# Designing a nanobody against a bacteriocin immunity protein

The target was a bacteriocin immunity protein from Ligilactobacillus, possibly a single domain of it.

Target sequence: MITKDRTRDVISLIDERLRNEKFSKDREFVAICAWVRERLLEEELDSDELFGRIQSYAVNKRRKKPTIASDLEKALTMGRPLDVFIGWLRHLR

Starting nanobody, numbered sequentially along the chain: QVQLVESGGALVQPGGSLRLSCAASGFALSSFVQRWYRQAPGKEREWVAGMSPSGDIKSYEDSVKGRFTISRDDARNTVYLQMNSLKPEDTAVYYCNVHNGRNYWGQGTQVTVSS

Structure prediction before any mutation:
């Protein structure tokens, strides 16, 4: 369950990250962020769908961004996809 | 046609061991993250363990670390949860979980740890 305060914090973090050209050039990352943002605003975020999107991203990026892909796969073994997504956003550099 | 079937749940005494199995059909387990969850009466389902598609990365909830081990037999397309040093608080229905574009759960297997 996500609170209204946490929802606002996640949306703010998404918006901050997408202002950085380094991250906004990654179309797959942007698509996940846009999807999460929309679902949070509608209070309809499905945890299983988020899991699937993060897993697909990790598989697609195995070759180009192997460290990020491995980190995401490790985090997904723990079964909390919103926390995985938030951690991903916070540790981007 | 995708199916997950858990087995191996039983009544055991504290300190005992059990091995749970989850046989998958309709897809290869090695292609997706595998996870074990459990749900005790009156409580929410909680994550217990997970394994990466390659099998190289394994993660455990703090209360089971050192006691539980996730593993896989690719020839049998089966993922296992070896549970050692069992405690009454491990009593729950155990579910395996795989996400291969959709989220799949088995029907669960009951583990009861009691004197």
């Amino acid at each position: 369950m996500i609170t209204k305060d946490r929802t606002r914090d996640v949306i703010s973090l998404i918006d901050e990250r997408l202002r950085n050209e380094k991250f906004s050039k990654d179309r797959e990352f942007v698509a996940i962020c846009a999807w999460v943002r929309e679902r949070l605003l509608e209070e309809e975020l499905d945890s299983d769908e988020l899991f699937g999107r993060i897993q697909s991203y990790a598989v697609n990026k195995r070759r180009k961004k192997p460290t990020i892909a491995s980190d995401l796969e490790k985090a997904l073994t723990m079964g909390r996809p919103l926390d995985v997504f938030i951690g991903w956003l916070r540790h981007l550099r | 046609q995708v199916q997950l079937v858990e087995s191996g749940g039983a009544l055991v005494q504290p300190g005992g061991s059990l091995r749970l199995s989850c046989a998958a059909s309709g897809f290869a387990l090695s292609s997706f993250v595998q996870r074990w969850y459990r749900q005790a009466p009156g409580k929410e389902r909680e994550w217990v363990a997970g394994m990466s598609p390659s099998g190289d990365i394994k993660s455990y909830e703090d209360s089971v670390k050192g006691r539980f081990t996730i593993s896989r037999d690719d020839a049998r397309n089966t993922v296992y949860l070896q549970m050692n040093s069992l405690k009454p608080e491990d009593t729950a229905v155990y579910y395996c979980n795989v996400h291969n574009g959709r989220n799949y759960w088995g029907q669960g297997t009951q583990v009861t740890v009691s004197s």

All structures and binding outcomes here were predicted by computation, and none was measured.

## Gly50Thr

With Gly50Thr, predicted binding deteriorated versus the running best, at this point the starting design. Gly50, in the nanobody's CDR2, had only grazed target Thr77, and the variant had no reliable docked structure. Glycine has no side chain, so a branched threonine may have crowded this spot.

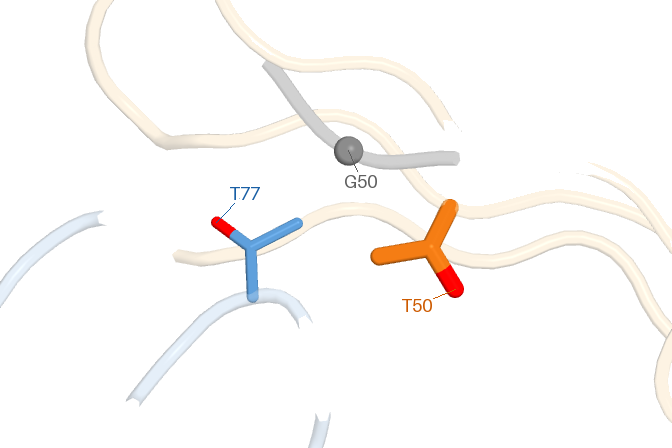
Gly50Thr beside target Thr77, with the old side chain in gray, the new one in orange and target residues in blue. The close-ups each come from a single predicted structure, whose polar contacts are dashed; the description keeps to bonds found in a majority of the models.

## Gly50Leu

The computed binding call for Gly50Leu was a large loss. The light touch on target Thr77 again gave way to an uncertain pose. Since polar threonine and greasy leucine both fared poorly, size seemed a likelier problem than polarity.

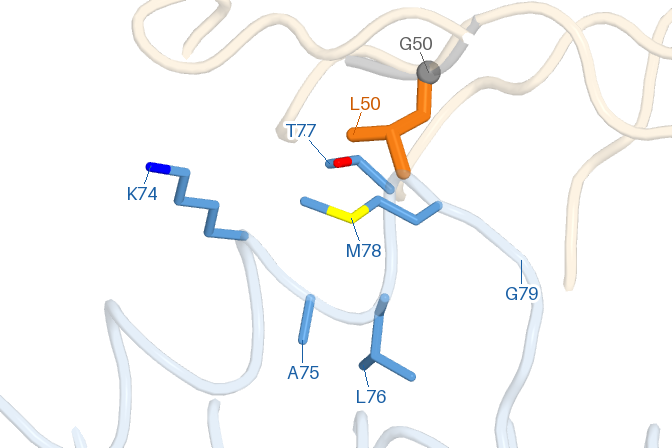
Gly50Leu laid onto the earlier design's pose, near target Lys74 through Gly79.

## Gly50Ser and Ser59Lys

Introducing Gly50Ser and Ser59Lys gave much looser predicted binding. In CDR2, Ser59 had hydrogen-bonded to target Thr77 and packed against Met78, but the variant could not be placed with confidence. A long, charged lysine is a poor stand-in for a short hydroxyl, though the added side chain at position 50 could also have been responsible.

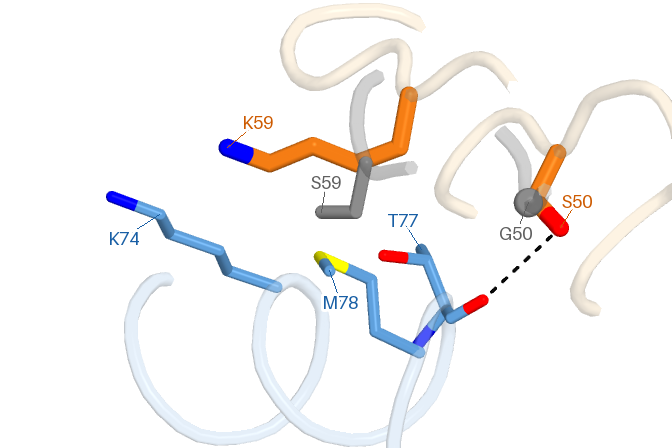
Gly50Ser and Ser59Lys with target Lys74, Thr77 and Met78.

## Gly50Lys and Ser52Ala

Gly50Lys came paired with Ser52Ala, and the predicted verdict was a large loss. Both CDR2 residues had brushed target Thr77, and no dependable pose remained. Lysine fitted the suspected crowding at position 50, but losing the Ser52 hydroxyl was not tested separately.

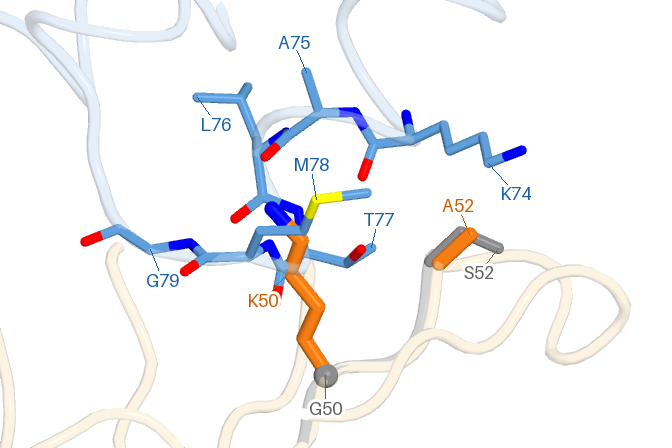
Gly50Lys and Ser52Ala laid onto the earlier design's pose, near target Lys74 through Gly79.

## Phe32Gln and Ser59Lys

With Phe32Gln and Ser59Lys, modelled binding fell below the running best. Phe32, in CDR1, had made no consistent contact with the target, whereas Ser59 had held target Thr77 and Met78. The docking became uncertain, as in the other Ser59Lys variant. That cast suspicion on the lysine, although Phe32 might have supported its own loop.

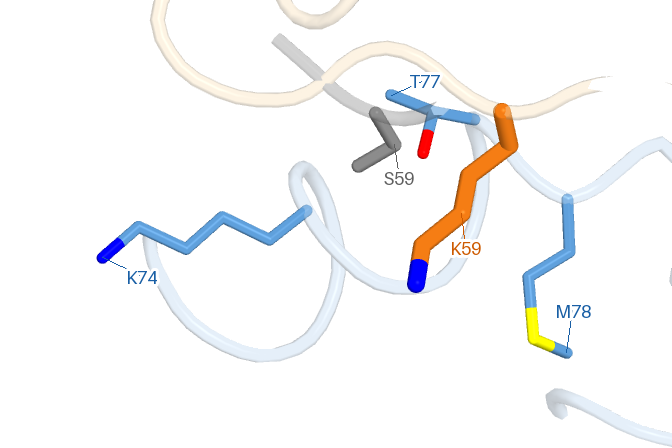
Ser59Lys with target Lys74, Thr77 and Met78.

## Val33Asp and Arg35Phe

The predicted call for Val33Asp with Arg35Phe was a large loss. On the CDR1 side, Val33 had rested against target Phe51 and Leu76, and Arg35 against Gly79. No convincing complex emerged. Burying a carboxylate beside hydrophobic residues is usually costly, and a rigid ring cannot reproduce arginine's flexible reach, so either change could have hurt.

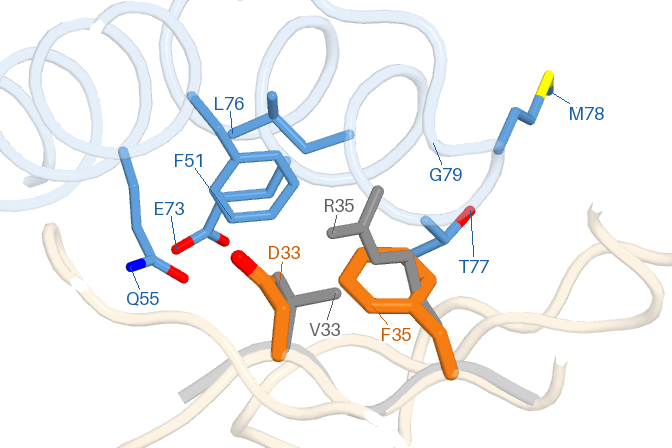
Val33Asp and Arg35Phe laid onto the earlier design's pose, with target residues including Phe51, Leu76 and Gly79.

## Pro53Thr and His99Gln

Introducing Pro53Thr and His99Gln gave tighter predicted binding. In CDR3, His99 had packed against target Asp48 and Phe51. Gln99 kept the Phe51 contact and hydrogen-bonded to Asp48, a natural pairing of an amide donor with a carboxylate. In CDR2, Thr53 lightly touched target Gln55 and Arg62, where proline had made no lasting contact.

The new hydrogen bond was a plausible reason for the gain, but the credit could not be divided. Both mutations were carried forward in the new running best.

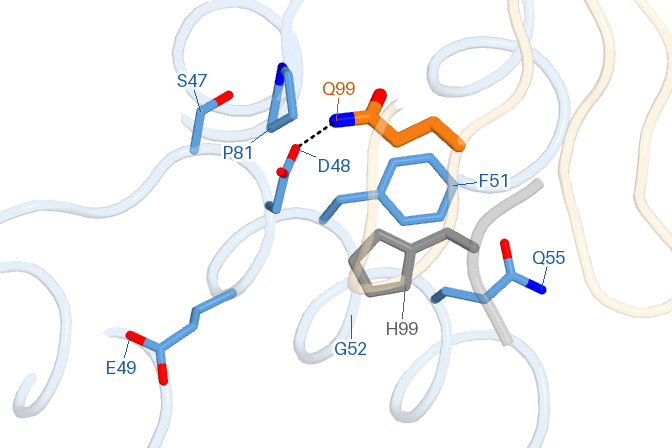
His99Gln with target residues including Asp48, Phe51 and Gln55.

## Asn100Met and Arg102Tyr

Next came Asn100Met with Arg102Tyr. Predicted verdict: a large loss. In CDR3, Asn100 had skimmed target Phe51 and Gly52, and Arg102 had skimmed Asp48. Neither replacement kept a stable contact.

Elsewhere, nanobody Arg35 gained packing on target Phe51, Thr53 a hydrogen bond to Arg62, and Asn103 packing on Asp48. Removing a positive charge near Asp48 may have mattered, but the contacts did not explain so large a drop.

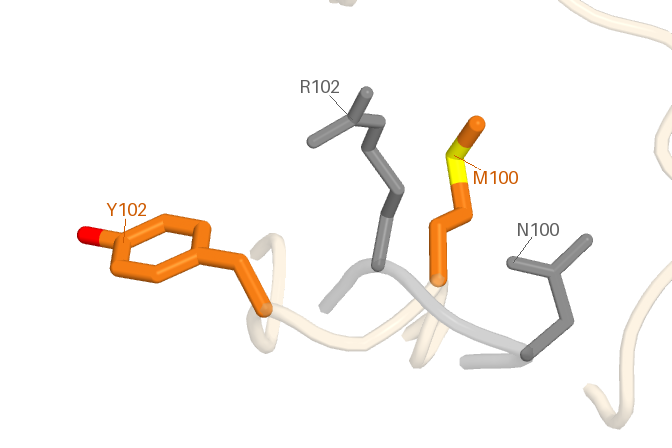
Asn100Met and Arg102Tyr, with the old binder laid onto the new pose and no target residue close enough to draw.

## Ile57Val and Gln99His

With Ile57Val and Gln99His, predicted binding deteriorated sharply versus the running best. Ile57, in CDR2, had leaned on target Lys74, while Gln99 had engaged Asp48 and Phe51. The variant lacked a trustworthy pose. The starting design had docked with His99, so that reversion seemed an incomplete explanation, and valine's shorter reach may have contributed.

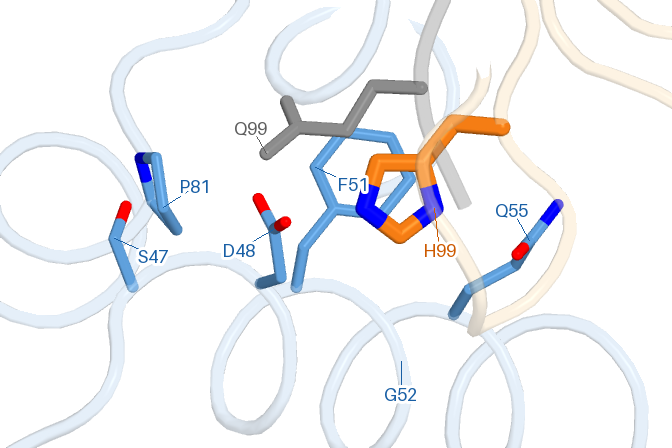
Gln99His with target residues including Asp48, Phe51 and Gln55.

## Ser59Gln and Asn100Leu

The modelled binding call for Ser59Gln with Asn100Leu was a large loss. Ser59 had hydrogen-bonded to target Thr77 and packed against Lys74 and Met78, and Asn100 had lain at the edge of Phe51 and Gly52. The variant's placement was unresolved. Like lysine, glutamine may have been too long for position 59, though the leucine confounded that reading.

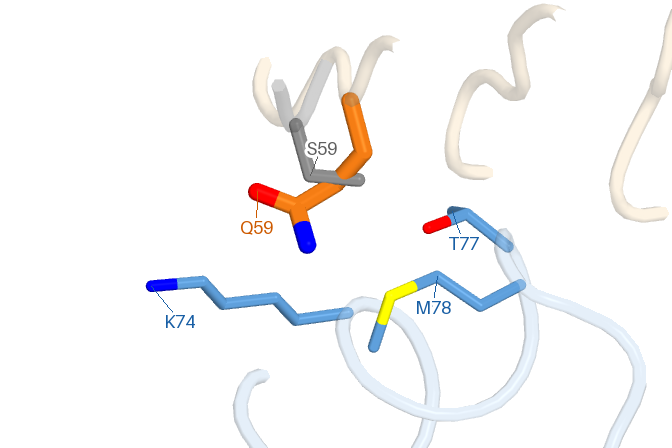
Ser59Gln with target Lys74, Thr77 and Met78.

## Gly101Tyr

Introducing Gly101Tyr gave much tighter predicted binding. Gly101, in CDR3, had made only glancing contact with target Asp48 and Phe51. Tyrosine instead packed against Glu49, Gly52 and Arg53. Nanobody Thr53 also gained a hydrogen bond to target Arg62, and Ile57 gained packing on Ser70.

As the only mutation, the tyrosine earned the credit. A glycine in a target helix leaves a shallow opening, and the flat ring probably covered it while resting against the long neighboring side chains. This variant became the running best.

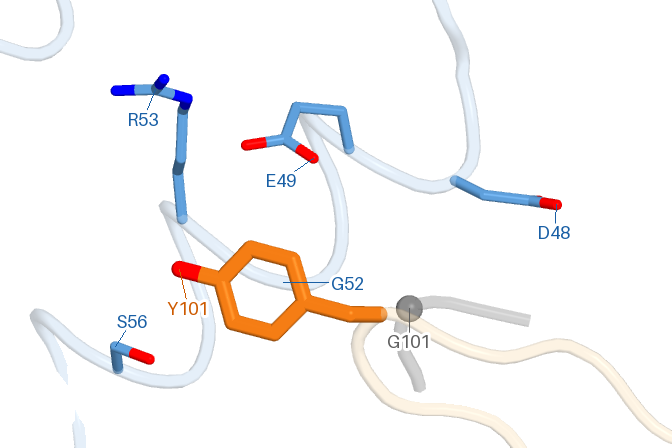
Gly101Tyr with target Asp48, Glu49, Gly52, Arg53 and Ser56.

## Gly50Thr and Gln99Tyr

For Gly50Thr combined with Gln99Tyr, the computed verdict was a large loss. Gly50 had sat just against target Thr77, and Gln99 had bonded to Asp48 while packing on Phe51. No credible pose was found. Tyrosine may have been too bulky to replace the amide, but Gly50Thr had already been unfavorable alone.

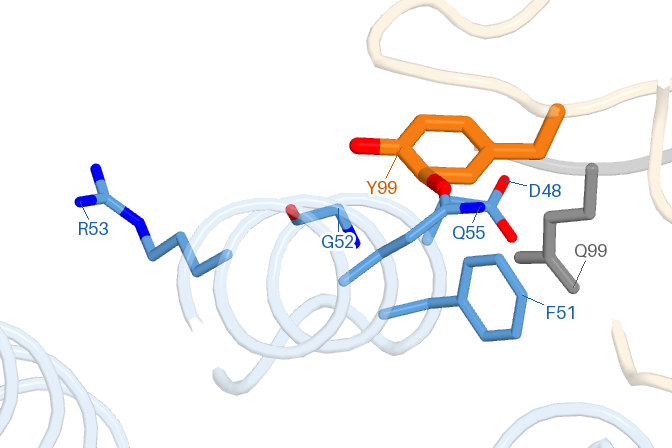
Gln99Tyr with target residues including Asp48, Phe51 and Gly52.

## Ser52Gln and Asn100Asp

With Ser52Gln and Asn100Asp, expected binding dropped far below the running best. Ser52 had lightly met target Glu73 and Thr77, and Asn100 had bordered Asp48, Phe51, Gly52 and Gln55. The complex could no longer be modelled reliably. Aspartate may have been repelled by target Asp48, or glutamine may have needed more room than serine.

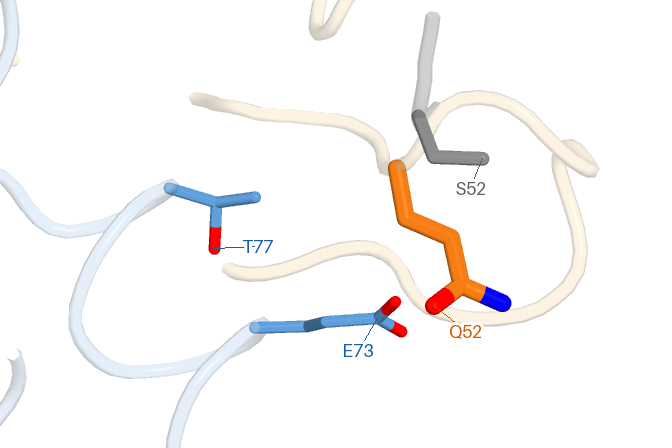
Ser52Gln with target Glu73 and Thr77.

## Ile57Arg and Tyr101Gln

The predicted call for Ile57Arg with Tyr101Gln was a large loss. Ile57 had packed against target Ser70 and Lys74, and Tyr101 against Glu49, Gly52 and Arg53. The variant did not dock convincingly. Glutamine gave up the ring that had helped so much, and arginine would have brought a positive charge toward Lys74, so both plausibly contributed.

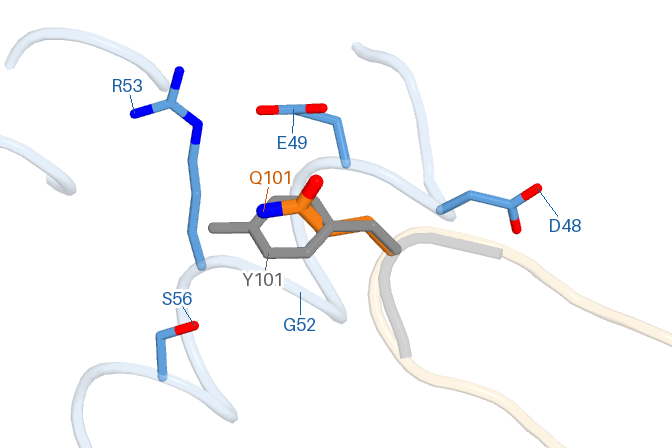
Tyr101Gln laid onto the earlier design's pose, with target residues including Glu49, Gly52 and Arg53.

## Val33Thr and Ser54Asp

Introducing Val33Thr and Ser54Asp gave tighter modelled binding. Thr33 preserved valine's packing against target Phe51 and Thr77 and added a hydrogen bond to Gln55. Threonine has nearly valine's shape, so it could offer a hydroxyl without disturbing the fit.

In CDR2, Ser54 had hardly reached target Arg62, whereas Asp54 packed against it and formed a salt bridge. The aspartate also sat near the like-charged target Glu73, a possible cost. Neither mutation was isolated, and both entered the running best.

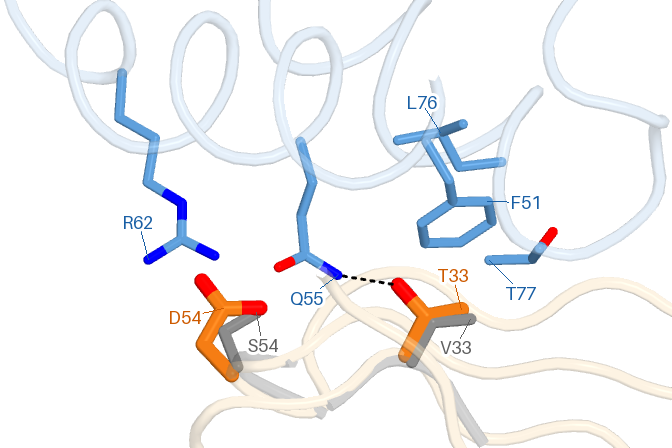
Val33Thr and Ser54Asp with target Phe51, Gln55, Arg62, Leu76 and Thr77.

## Thr53Ser and Asp54Ser

Thr53Ser and Asp54Ser were tried together. Predicted verdict: a large loss. Thr53 had packed on target Gln55 and hydrogen-bonded to Arg62, and Asp54 had supplied the salt bridge to Arg62. Neither serine held a steady contact. Any relief of repulsion from Glu73 apparently failed to compensate. Because Thr53 had earlier reached Arg62 with serine at position 54, its methyl group may have helped orient its hydroxyl.

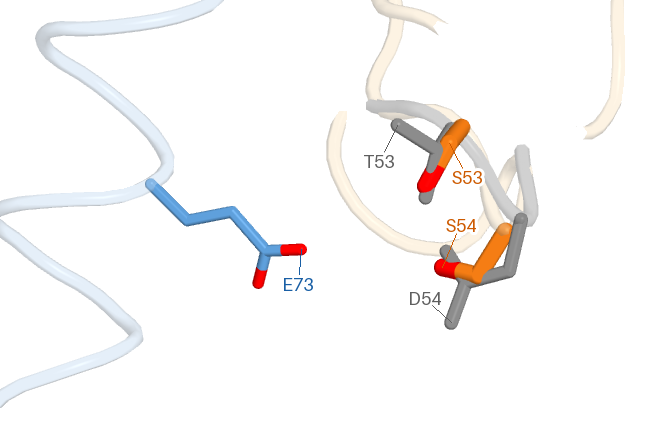
Thr53Ser and Asp54Ser near target Glu73, with the old binder laid onto the new pose.

## Gly50Ser and Met51His

With Gly50Ser and Met51His, predicted binding deteriorated steeply versus the running best. Both CDR2 residues had been in faint contact with target Thr77, and the variant's pose was uncertain. Even serine may have been too large at position 50, though histidine could also have disturbed the loop.

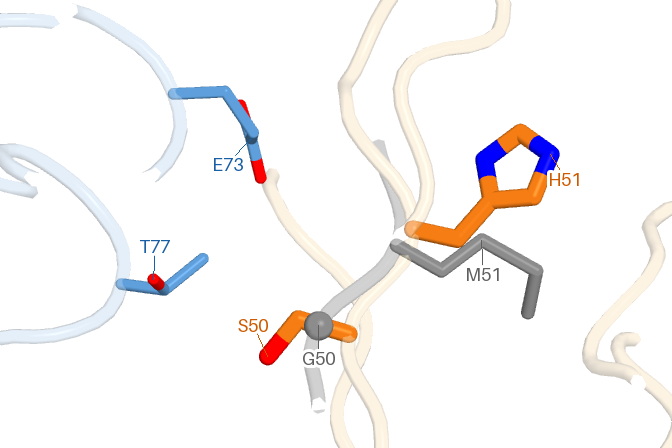
Gly50Ser and Met51His with target Glu73 and Thr77.

## What this target wants from a binder

The overall best design carried Val33Thr, Pro53Thr, Ser54Asp, His99Gln and Gly101Tyr. Its interface was modelled with confidence, and its predicted binding was far better than that of the starting design.

Final nanobody: QVQLVESGGALVQPGGSLRLSCAASGFALSSFTQRWYRQAPGKEREWVAGMSTDGDIKSYEDSVKGRFTISRDDARNTVYLQMNSLKPEDTAVYYCNVQNYRNYWGQGTQVTVSS

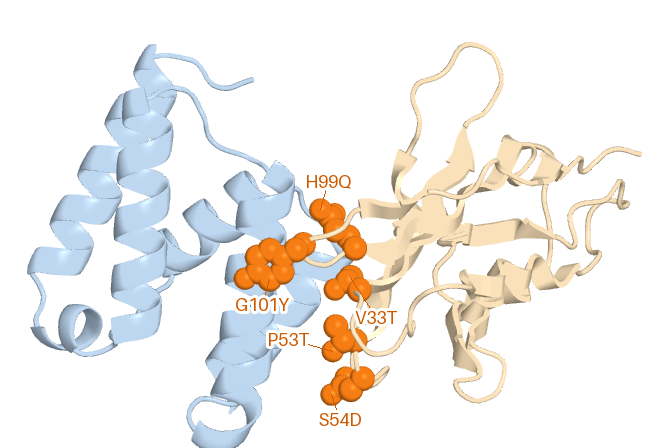
The whole final complex, with the target in pale blue, the nanobody in pale orange and side chains that differ from the start as orange spheres.

In CDR3, the predictions favored an aromatic ring at position 101, lying over target Glu49, Gly52 and Arg53. This was the only gain traced to a single mutation. They also favored amides near target Asp48: both Gln99 and Asn103 hydrogen-bonded to it, and Gln99 packed on Phe51 and reached Gln55 through its backbone.

Around target Gln55 and Arg62, the predictions favored compact polar residues: threonines at nanobody positions 33 and 53, and an aspartate at 54 to pair with the arginine. Each arrived alongside another mutation, so their individual worth remained uncertain.

Around target Thr77, they favored keeping the original residues. Nanobody Ser59 hydrogen-bonded to Thr77, framework Trp47 bonded to its backbone and packed on Met78, and Arg35 bonded to the backbone of Leu76. Nearby, the hydrophobic Ile57 rested on target Ser70 and Lys74, and the small Ser52 on Glu73.

The clearest thing to avoid was a side chain at nanobody position 50, where every variant lost predicted binding. On weaker evidence from paired mutations, the predictions also disfavored long side chains at 59, a negative charge at 33, replacing Ile57 or Asn100, and giving up the contacts with target Arg62.